# Designing a nanobody against a DUF86 domain-containing protein

The target was a DUF86 domain-containing protein from Microbacteriaceae, and the sequence used may represent a single domain of it. The binding site was a largely helical surface that mixed hydrophobic side chains with polar and charged ones.

Target sequence: MISSPDRAERWLADLDAALTASAELVSRGREAFDGDPALPLAFEALANRVGDLSKRLVAYDGQRFHEVEFSLAAKNRDFVVHHYDRLDRETLWQTVTRSFPLLHSLVQRHRVAP

The binder was a nanobody (VHH) of 121 residues.

Starting sequence: QVQLVESGGGLVQAGGSLRLSCAASGRISGIFLMGWFRQAPGKEREFVAVVFWGNGMTDYAHSVKGRFTISRDNAKNTVYLQMNSLKPEDTAVYYCAVSRVWSFRGSDTYWGQGTQVTVSS

A model of the two together, with the target as the first chain:
Amino acid sequence: MISSPDRAERWLADLDAALTASAELVSRGREAFDGDPALPLAFEALANRVGDLSKRLVAYDGQRFHEVEFSLAAKNRDFVVHHYDRLDRETLWQTVTRSFPLLHSLVQRHRVAP
Amino acid sequence: QVQLVESGGGLVQAGGSLRLSCAASGRISGIFLMGWFRQAPGKEREFVAVVFWGNGMTDYAHSVKGRFTISRDNAKNTVYLQMNSLKPEDTAVYYCAVSRVWSFRGSDTYWGQGTQVTVSS
């Protein structure tokens, strides 16, 4: 019998997809990021989506999703969107190159051992 | 390189209070997060509280919410953990941590040596 994925598993899959998309854009390199104004905007949109999905997971099951990185991703929205000059390029770049891979590893662990 | 100096640990009876301090020095520019973790014997190190250095936003582990308060003194590059209504299960070594990224995992995180908190019944 095949059952539908529960809500947490759907949000984990969406979060994996968003983080995968971010990693692909990161692979284009810092020079592409500096030279293509679409990339910072895409990363901002991905960071907002990652934050929203992380917030949903914590609200749904805070005991299961207890790692602080989910809560940090949820709060990142206030740092990324509202506190940047136009786009704080260095903070955004560090978020997507340093922080997102760590969150991605946690997401993948939760998908393997729900 | 960041140096972290914790203080304020000790022995206290259940229901009591303690205030931990952690002063950061060295190359402190670019710190995003400063926080507290704890490790009881035989257990994994667990998150306690965090403050976002830029705007002062905070977050807490569920087990300490309402009892512990993290605060900061920007002039001293110091974070405090006020621990009220202490319980024996709060007994642990408390570690201060700073991070230059939005995680306390990996090589962008710096840890203090820890301060012992013991809560007796």

Residues are numbered sequentially along each chain, without an antibody numbering scheme. Nothing was measured in a laboratory: all structures and outcomes here were computed predictions.

At the start, the binder's CDR1 and CDR2 loops lay against target Ser71, Leu72, Lys75 and Phe79, and its framework residue Phe47 rested on target Val68. CDR3 stretched across the site from target Glu69 to Arg98. Each step made one or two substitutions in the template, meaning the best design up to that point, and was judged against it.

## CDR3 and CDR1 on the target's helices

Step 1 made F104Y in CDR3, which was predicted to be damaging. The binder's Phe104 had formed a hydrogen bond to target Glu69 through its backbone. With tyrosine there, the complex could not be modelled with confidence. Tyrosine adds only a hydroxyl and could in principle keep a backbone bond, so the contacts did not explain the loss. The starting design remained the template.

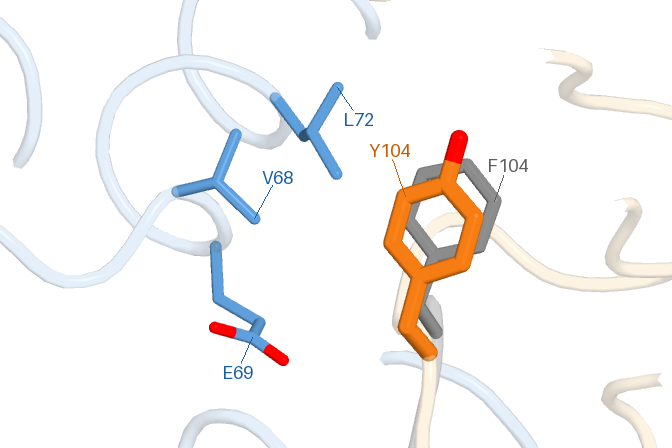
F104Y near target Val68, Glu69 and Leu72, with the old side chain in gray, the new one in orange and the target's residues in blue. Dashes in these pictures mark polar contacts in a single prediction; the text follows the consensus of the predictions, so the two can differ.

Step 2, F32K in CDR1, gave a large predicted gain. The binder's Phe32 had only grazed target Gln94, whereas Lys32 formed a hydrogen bond with it. A phenyl ring has little to offer a polar amide, while a flexible lysine can reach it and donate a hydrogen bond, which plausibly suited this part of the site better. F32K was carried forward into the template.

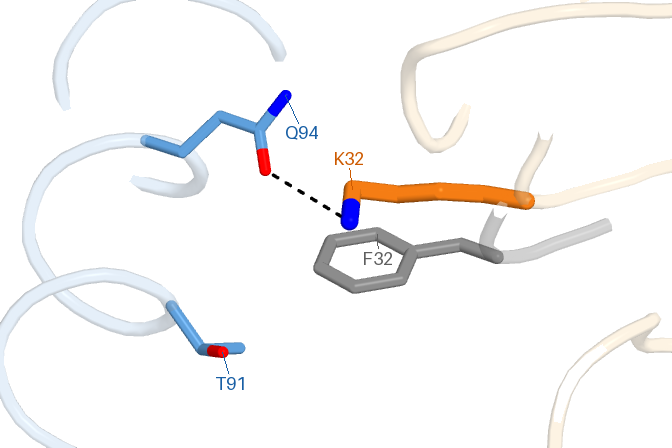
F32K beside target Thr91 and Gln94.

In step 3, W102R in CDR3 was predicted to weaken binding. The binder's Trp102 had lain against target Asn76, Thr95 and Ser99, with a hydrogen bond to Thr95 and another, through the backbone, to Ser99. Arg102 retained only the backbone bond. Arginine is also long and can donate hydrogen bonds, but it apparently could not replace a broad, rigid ring that bridged two stretches of helix. Tryptophan stayed.

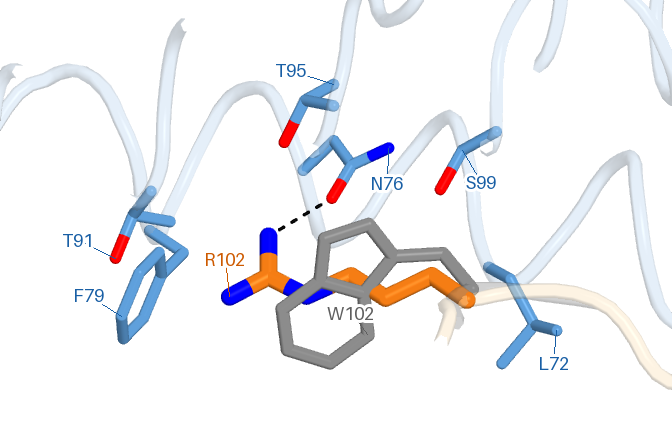
W102R among target Leu72, Asn76, Phe79, Thr95 and Ser99.

## CDR2 and the region around target Lys75 and Arg98

Step 4 combined F52M and M57F in CDR2, and the pair was predicted to be tolerated, with no clear change. The binder's Met52 covered target Leu72 and Lys75, as Phe52 had. Its Phe57 kept the old methionine's contact with Lys75 and also reached target Ser71 and Leu72.

Elsewhere, binder Arg105 gained contact with target Leu106, while binder Asp59 stopped resting on Lys75 and the backbone bond from binder Phe104 to target Glu69 disappeared. Exchanging the two side chains kept this patch hydrophobic, which may be why it mattered little, although opposing effects could have cancelled. Neither substitution was kept.

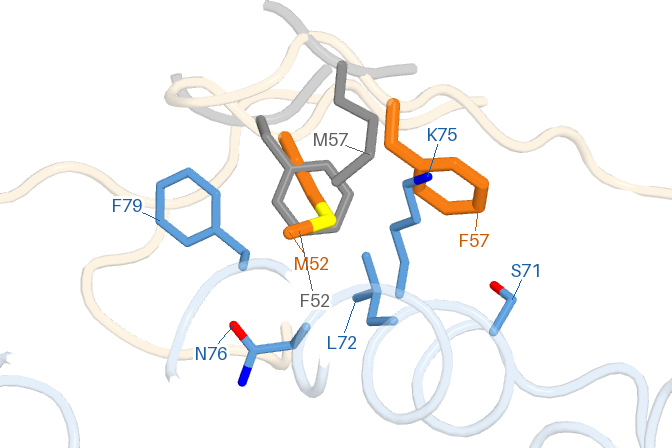
F52M and M57F facing target Ser71, Leu72 and Lys75.

Step 5 returned to CDR3 with D108Q, a predicted loss. The binder's Asp108 had formed a salt bridge with target Arg98, and Gln108 made no lasting contact with the target. Glutamine can accept hydrogen bonds but is uncharged, so the attraction between opposite charges was probably what counted. The template kept its aspartate.

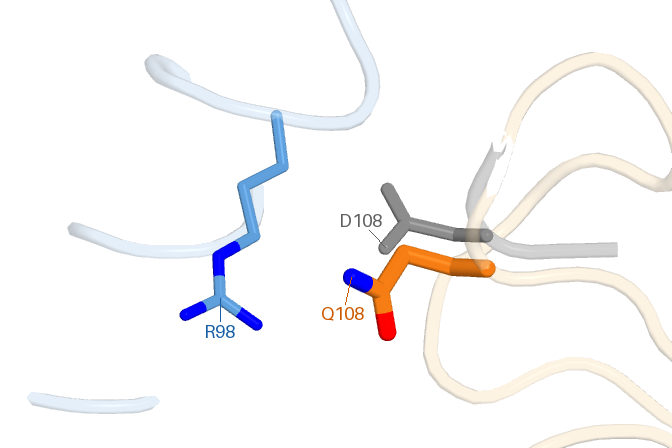
D108Q opposite target Arg98.

At the same position, step 6 tried D108S, which was predicted to be severely damaging. The salt bridge to target Arg98 again vanished, and the binder's Ser108 found no steady partner. Two neutral polar replacements had now pointed to a need for negative charge, though the contacts did not show why serine cost more than glutamine. The template was unchanged.

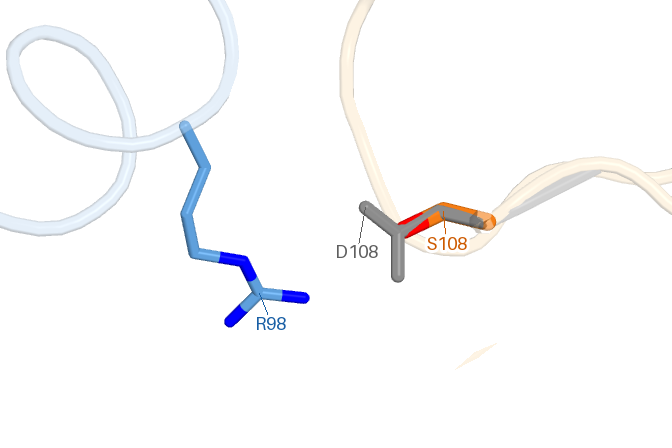
D108S opposite target Arg98.

With F52Y in CDR2, step 7 produced a design predicted to bind more weakly. The binder's Tyr52 kept the phenylalanine's contacts with target Leu72 and Lys75 and added target Phe79, while binder Thr58 gained a backbone hydrogen bond to Lys75. The added contacts therefore did not account for the outcome. Since methionine had been tolerated here as part of a pair, one possible reading was that the position preferred a nonpolar side chain and paid a price for the hydroxyl. Phe52 was retained.

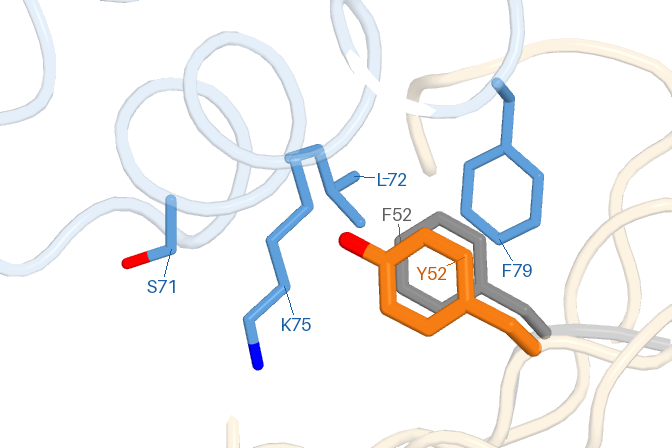
F52Y against target Leu72, Lys75 and Phe79.

Step 8 introduced N55I, also in CDR2, and the result was a predicted loss. The binder's Asn55 and its replacement Ile55 both rested on target Phe79, so the contacts offered no explanation. Isoleucine might seem the natural partner for an aromatic ring, but asparagine adopts turn conformations that a β-branched residue resists, and the loop's shape may have mattered more. The substitution was dropped.

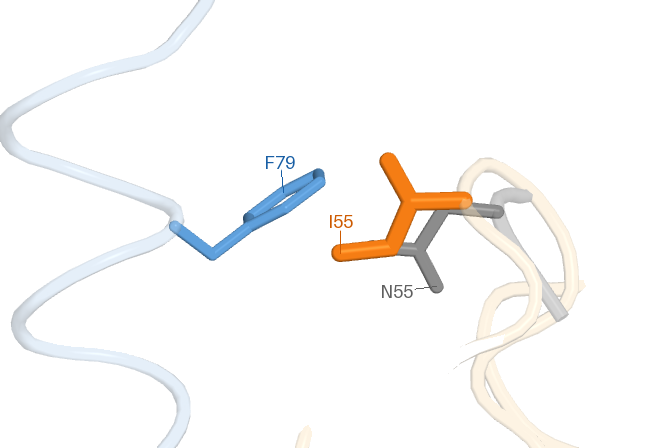
N55I next to target Phe79.

## CDR3 between target Arg98 and Glu69

Step 9, V101N in CDR3, was predicted to be damaging. The binder's Val101 had sat against target Arg98, whereas Asn101 only brushed Arg98 and its neighbours Ser99 and Leu102. The stem of an arginine offers a nonpolar surface, which a small polar amide probably covered less well than valine did. The template stayed as it was.

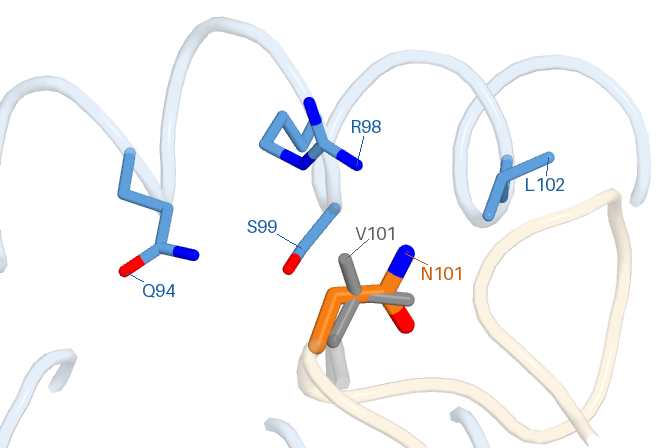
V101N near target Arg98, Ser99 and Leu102.

Step 10 put V101I at the same position, and this design was predicted to bind more tightly. The binder's Ile101 kept the contact with target Arg98 and extended to target Gln94, while binder Arg105 gained contact with target Leu102. Isoleucine preserves valine's branching and adds one carbon. Together with the asparagine result, this suggested that the position rewarded nonpolar surface laid along the stems of the target's polar side chains. V101I joined F32K in the template.

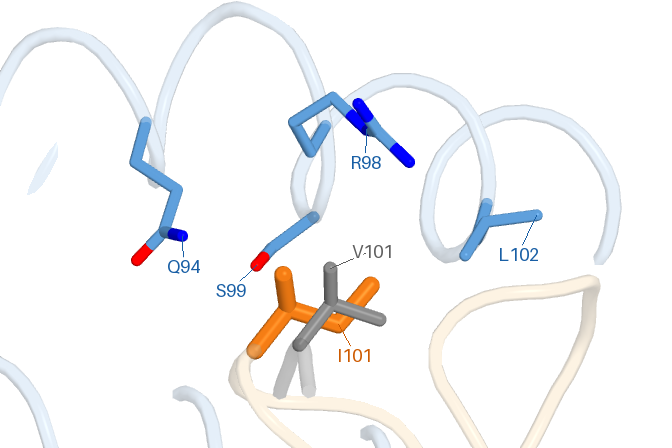
V101I near target Gln94 and Arg98.

Step 11 paired S103Y with D108Y in CDR3, for a large predicted loss. In the template, binder Ser103 had nestled against target Glu69 and hydrogen-bonded to it, and binder Asp108 had paired with target Arg98. The double variant yielded no reliable model of the complex. Removing the aspartate's charge had already been costly, and a tyrosine might have been too bulky for the serine's place, but the two effects could not be separated. Both substitutions were discarded.

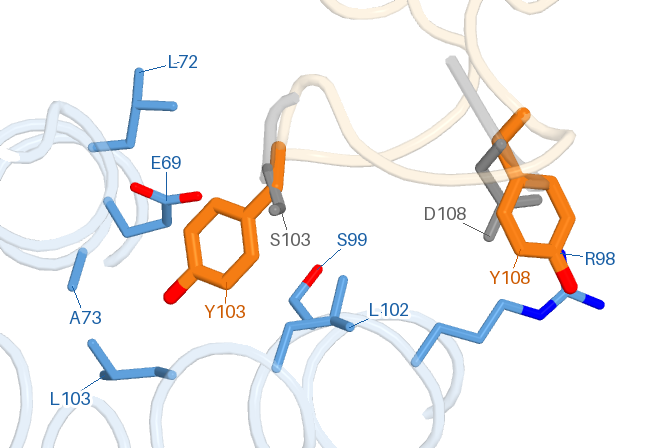
S103Y and D108Y with target Glu69, Leu72, Arg98 and Leu102.

## The centre and edges of the interface

In step 12, L33F in CDR1 was predicted to make binding much worse. Like Leu33 before it, the binder's Phe33 touched target Leu72, and it also reached target Phe79. Around it, however, the interface rearranged. Binder Phe52 lost target Leu72 and Lys75, and binder Asn55 lost Phe79. Binder Met57 picked up Phe79, and binder Trp102 picked up target Glu69 and Leu72. The larger ring seemed to disturb a centre that leucine already filled well, and the template kept Leu33.

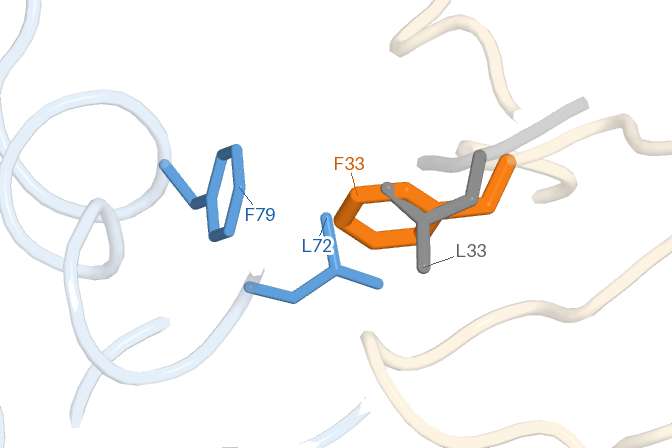
L33F against target Leu72 and Phe79.

Step 13 made R105K in CDR3, which was predicted to be strongly damaging. The binder's Arg105 had formed a salt bridge with target Glu69 and lain against Glu69, Leu102 and Leu106, despite the nearby positive charge of target Arg109. Lys105 still touched Glu69 and Leu106 but lost the salt bridge and the Leu102 contact. Charge alone was evidently insufficient. Arginine's longer reach and flat guanidinium group probably let it engage the carboxylate while covering both leucines. Arg105 stayed.

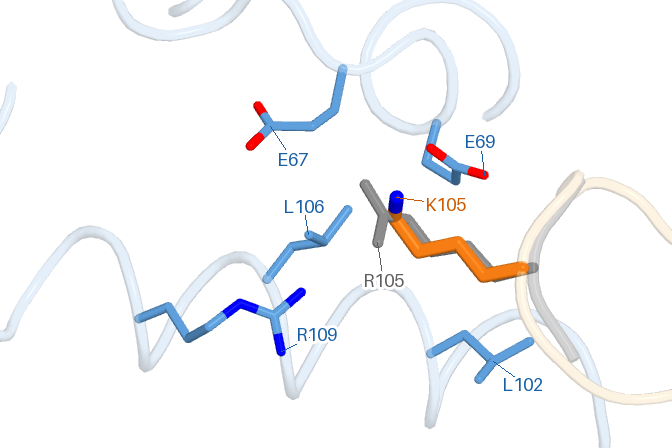
R105K among target Glu69, Leu102, Leu106 and Arg109.

Step 14 combined K32Q in CDR1 with D59K in CDR2, and the design was predicted to bind far more weakly. In this template, binder Lys32 made only light contact with target Thr91 and Gln94, while binder Asp59 hydrogen-bonded to target Ser71 and rested on Lys75. No dependable arrangement emerged for the variant. A lysine beside target Lys75 could be repelled, but this step could not assign the loss to either substitution. Neither was adopted.

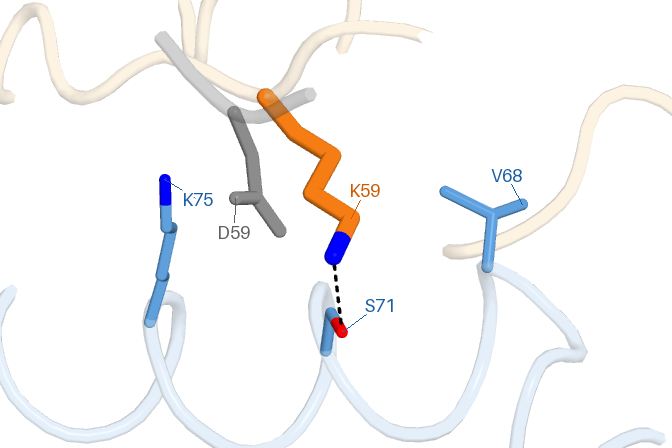
D59K near target Val68, Ser71 and Lys75.

Step 15 tested K32Q alone, and it gave a large predicted loss. The binder's Gln32 skimmed target Asn76 and Thr95 as well as the lysine's neighbours Thr91 and Gln94. Binder Phe52 gained contact with Asn76, and binder Trp102 with target Ala73 and Phe100. Meanwhile, binder Ile101 lost Gln94, Trp102 lost its hydrogen bond to Thr95, and binder Phe104 lost its backbone bond to target Glu69.

Lys32 thus mattered more than its light contacts implied. Its charge or reach may have helped to seat the loops, since both phenylalanine and glutamine fared much worse. Because K32Q was so costly by itself, the previous step said little about D59K. The template kept Lys32.

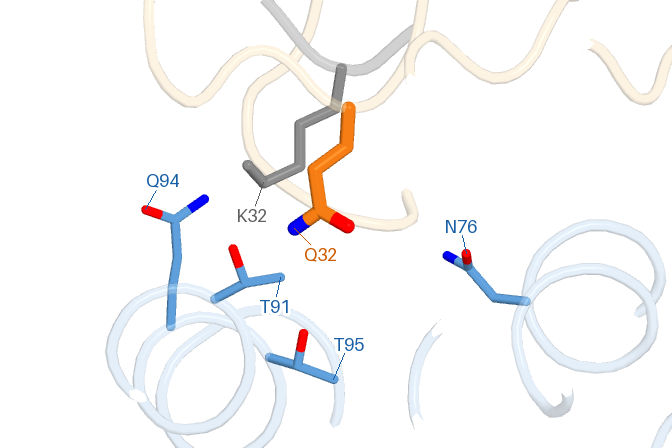
K32Q near target Asn76, Thr91, Gln94 and Thr95.

## The loops around target Leu72, Lys75 and Phe79

Step 16, M57I in CDR2, was predicted to be tolerated, leaving binding about the same. The binder's Ile57 lay against target Lys75 just as Met57 had. Along with the phenylalanine in step 4, this suggested that hydrophobic side chains of several shapes could cover the lysine's stem. With no gain, the template kept methionine.

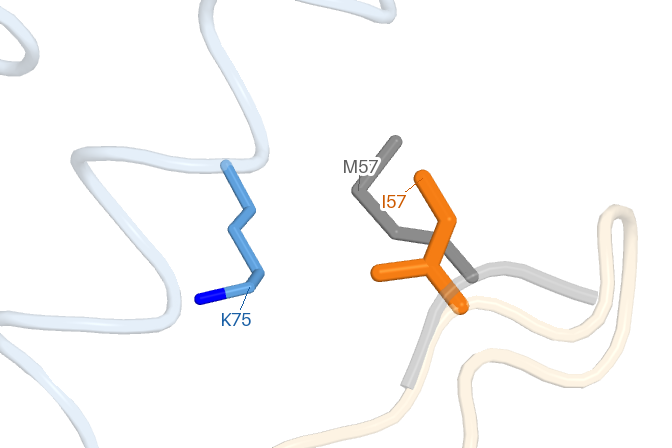
M57I against target Lys75.

Step 17 brought together K32H in CDR1 and S103P in CDR3, a combination predicted to be very damaging. The binder's His32 hydrogen-bonded to target Asn76 and touched Phe79, away from the lysine's place near Thr91 and Gln94. Its Pro103 stayed against target Glu69 but lacked the serine's hydrogen bond, as expected for a residue with neither a hydroxyl nor a backbone NH.

The centre shifted too. Binder Leu33 and Phe52 both lost target Leu72, and binder Asp59 lost its bond to target Ser71. New contacts formed from binder Val50, Phe52 and Met57 to target Leu72, Asn76 and Asp78, respectively. Either substitution could have driven this rearrangement, and neither was kept.

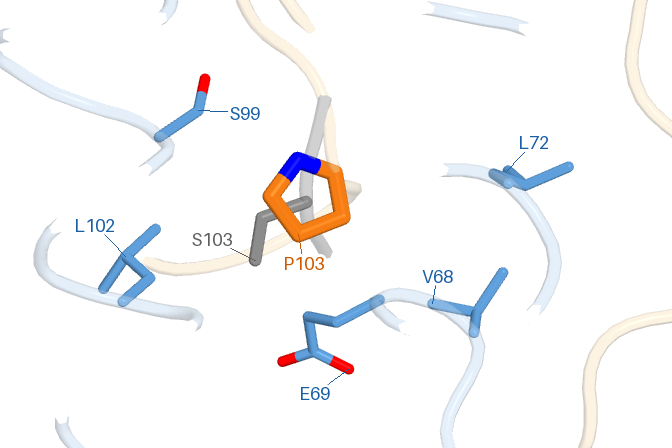
S103P near target Glu69, Leu72, Ser99 and Leu102.

In step 18, L33F in CDR1 with N55D in CDR2 resulted in a large predicted loss. The binder's Phe33 kept the contact with target Leu72, which binder Trp102 now also touched. Its Asp55 lost the asparagine's contact with target Phe79, perhaps because a carboxylate is a poor partner for an aromatic face. L33F had already been very costly alone, so the share due to N55D remained unknown. The template was unchanged.

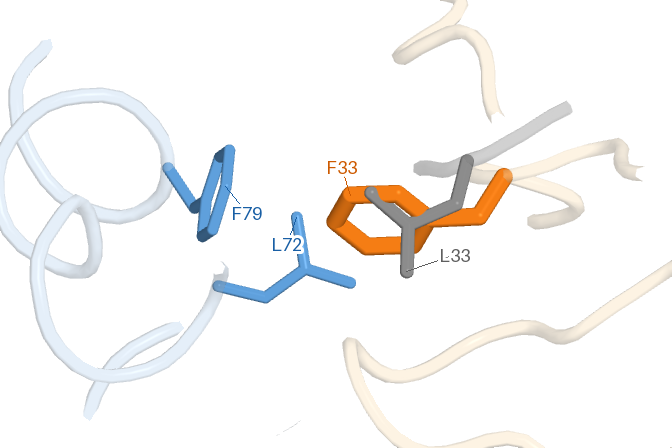
L33F with target Leu72 and Phe79.

Step 19 made W53R and G54R in CDR2, and the pair was predicted to be advantageous. Neither binder Trp53 nor Gly54 had made steady contact with the target. Arg53 made none either, but Arg54 lay against His83, in a target loop, and hydrogen-bonded to it. The long side chain extended the interface, which offered a plausible reason for the gain. Neither substitution was tested alone, however, so an indirect contribution from W53R remained possible. Both were carried forward.

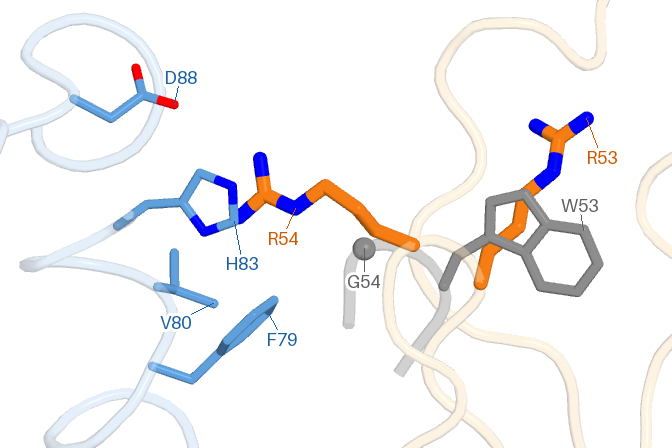
G54R and W53R near target Phe79, Val80, His83 and Asp88.

## What the predictions favor against this target

The best design overall came from step 19 and carried F32K, W53R, G54R and V101I. It was predicted to bind far better than the starting nanobody, and its interface was modelled with confidence.

Final sequence: QVQLVESGGGLVQAGGSLRLSCAASGRISGIKLMGWFRQAPGKEREFVAVVFRRNGMTDYAHSVKGRFTISRDNAKNTVYLQMNSLKPEDTAVYYCAVSRIWSFRGSDTYWGQGTQVTVSS

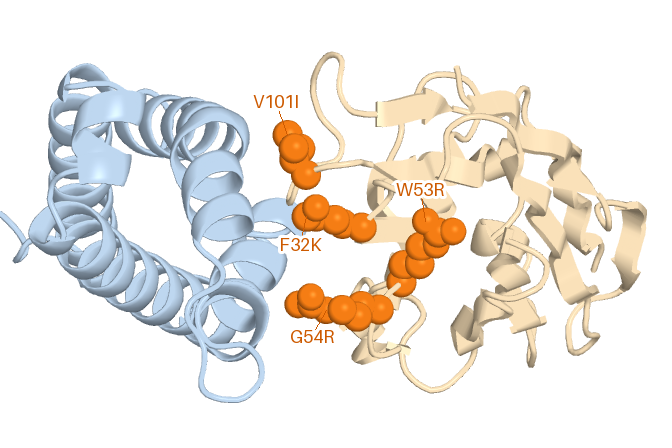
The whole final complex, with the target in pale blue, the binder in pale orange and the side chains that differ from the start as orange spheres.

In CDR3, the predictions favored tryptophan at binder position 102, spanning target Asn76, Thr95 and Ser99, and a charge pair on either side: binder Arg105 with target Glu69, and binder Asp108 with target Arg98. They preferred isoleucine at binder position 101, along target Gln94 and Arg98, and phenylalanine over tyrosine at 104. Binder Ser103 and Asp59 supplied hydrogen bonds to target Glu69 and Ser71, but neither was varied alone.

Over target Leu72 and Lys75, the predictions favored well-fitted nonpolar side chains, with leucine at binder position 33, phenylalanine at 52 and some freedom at 57. Around that centre, they favored lysine at binder position 32 near target Gln94, asparagine at 55 beside target Phe79, and the arginine pair at 53 and 54, of which only Arg54 reached target His83.

They argued against extra bulk at binder position 33, an added hydroxyl at 52 or 104, a polar amide at 101, and the loss of the negative charge at 108. Even chemically conservative swaps such as R105K could be costly, and new contacts were no sign of a predicted gain when established ones were displaced.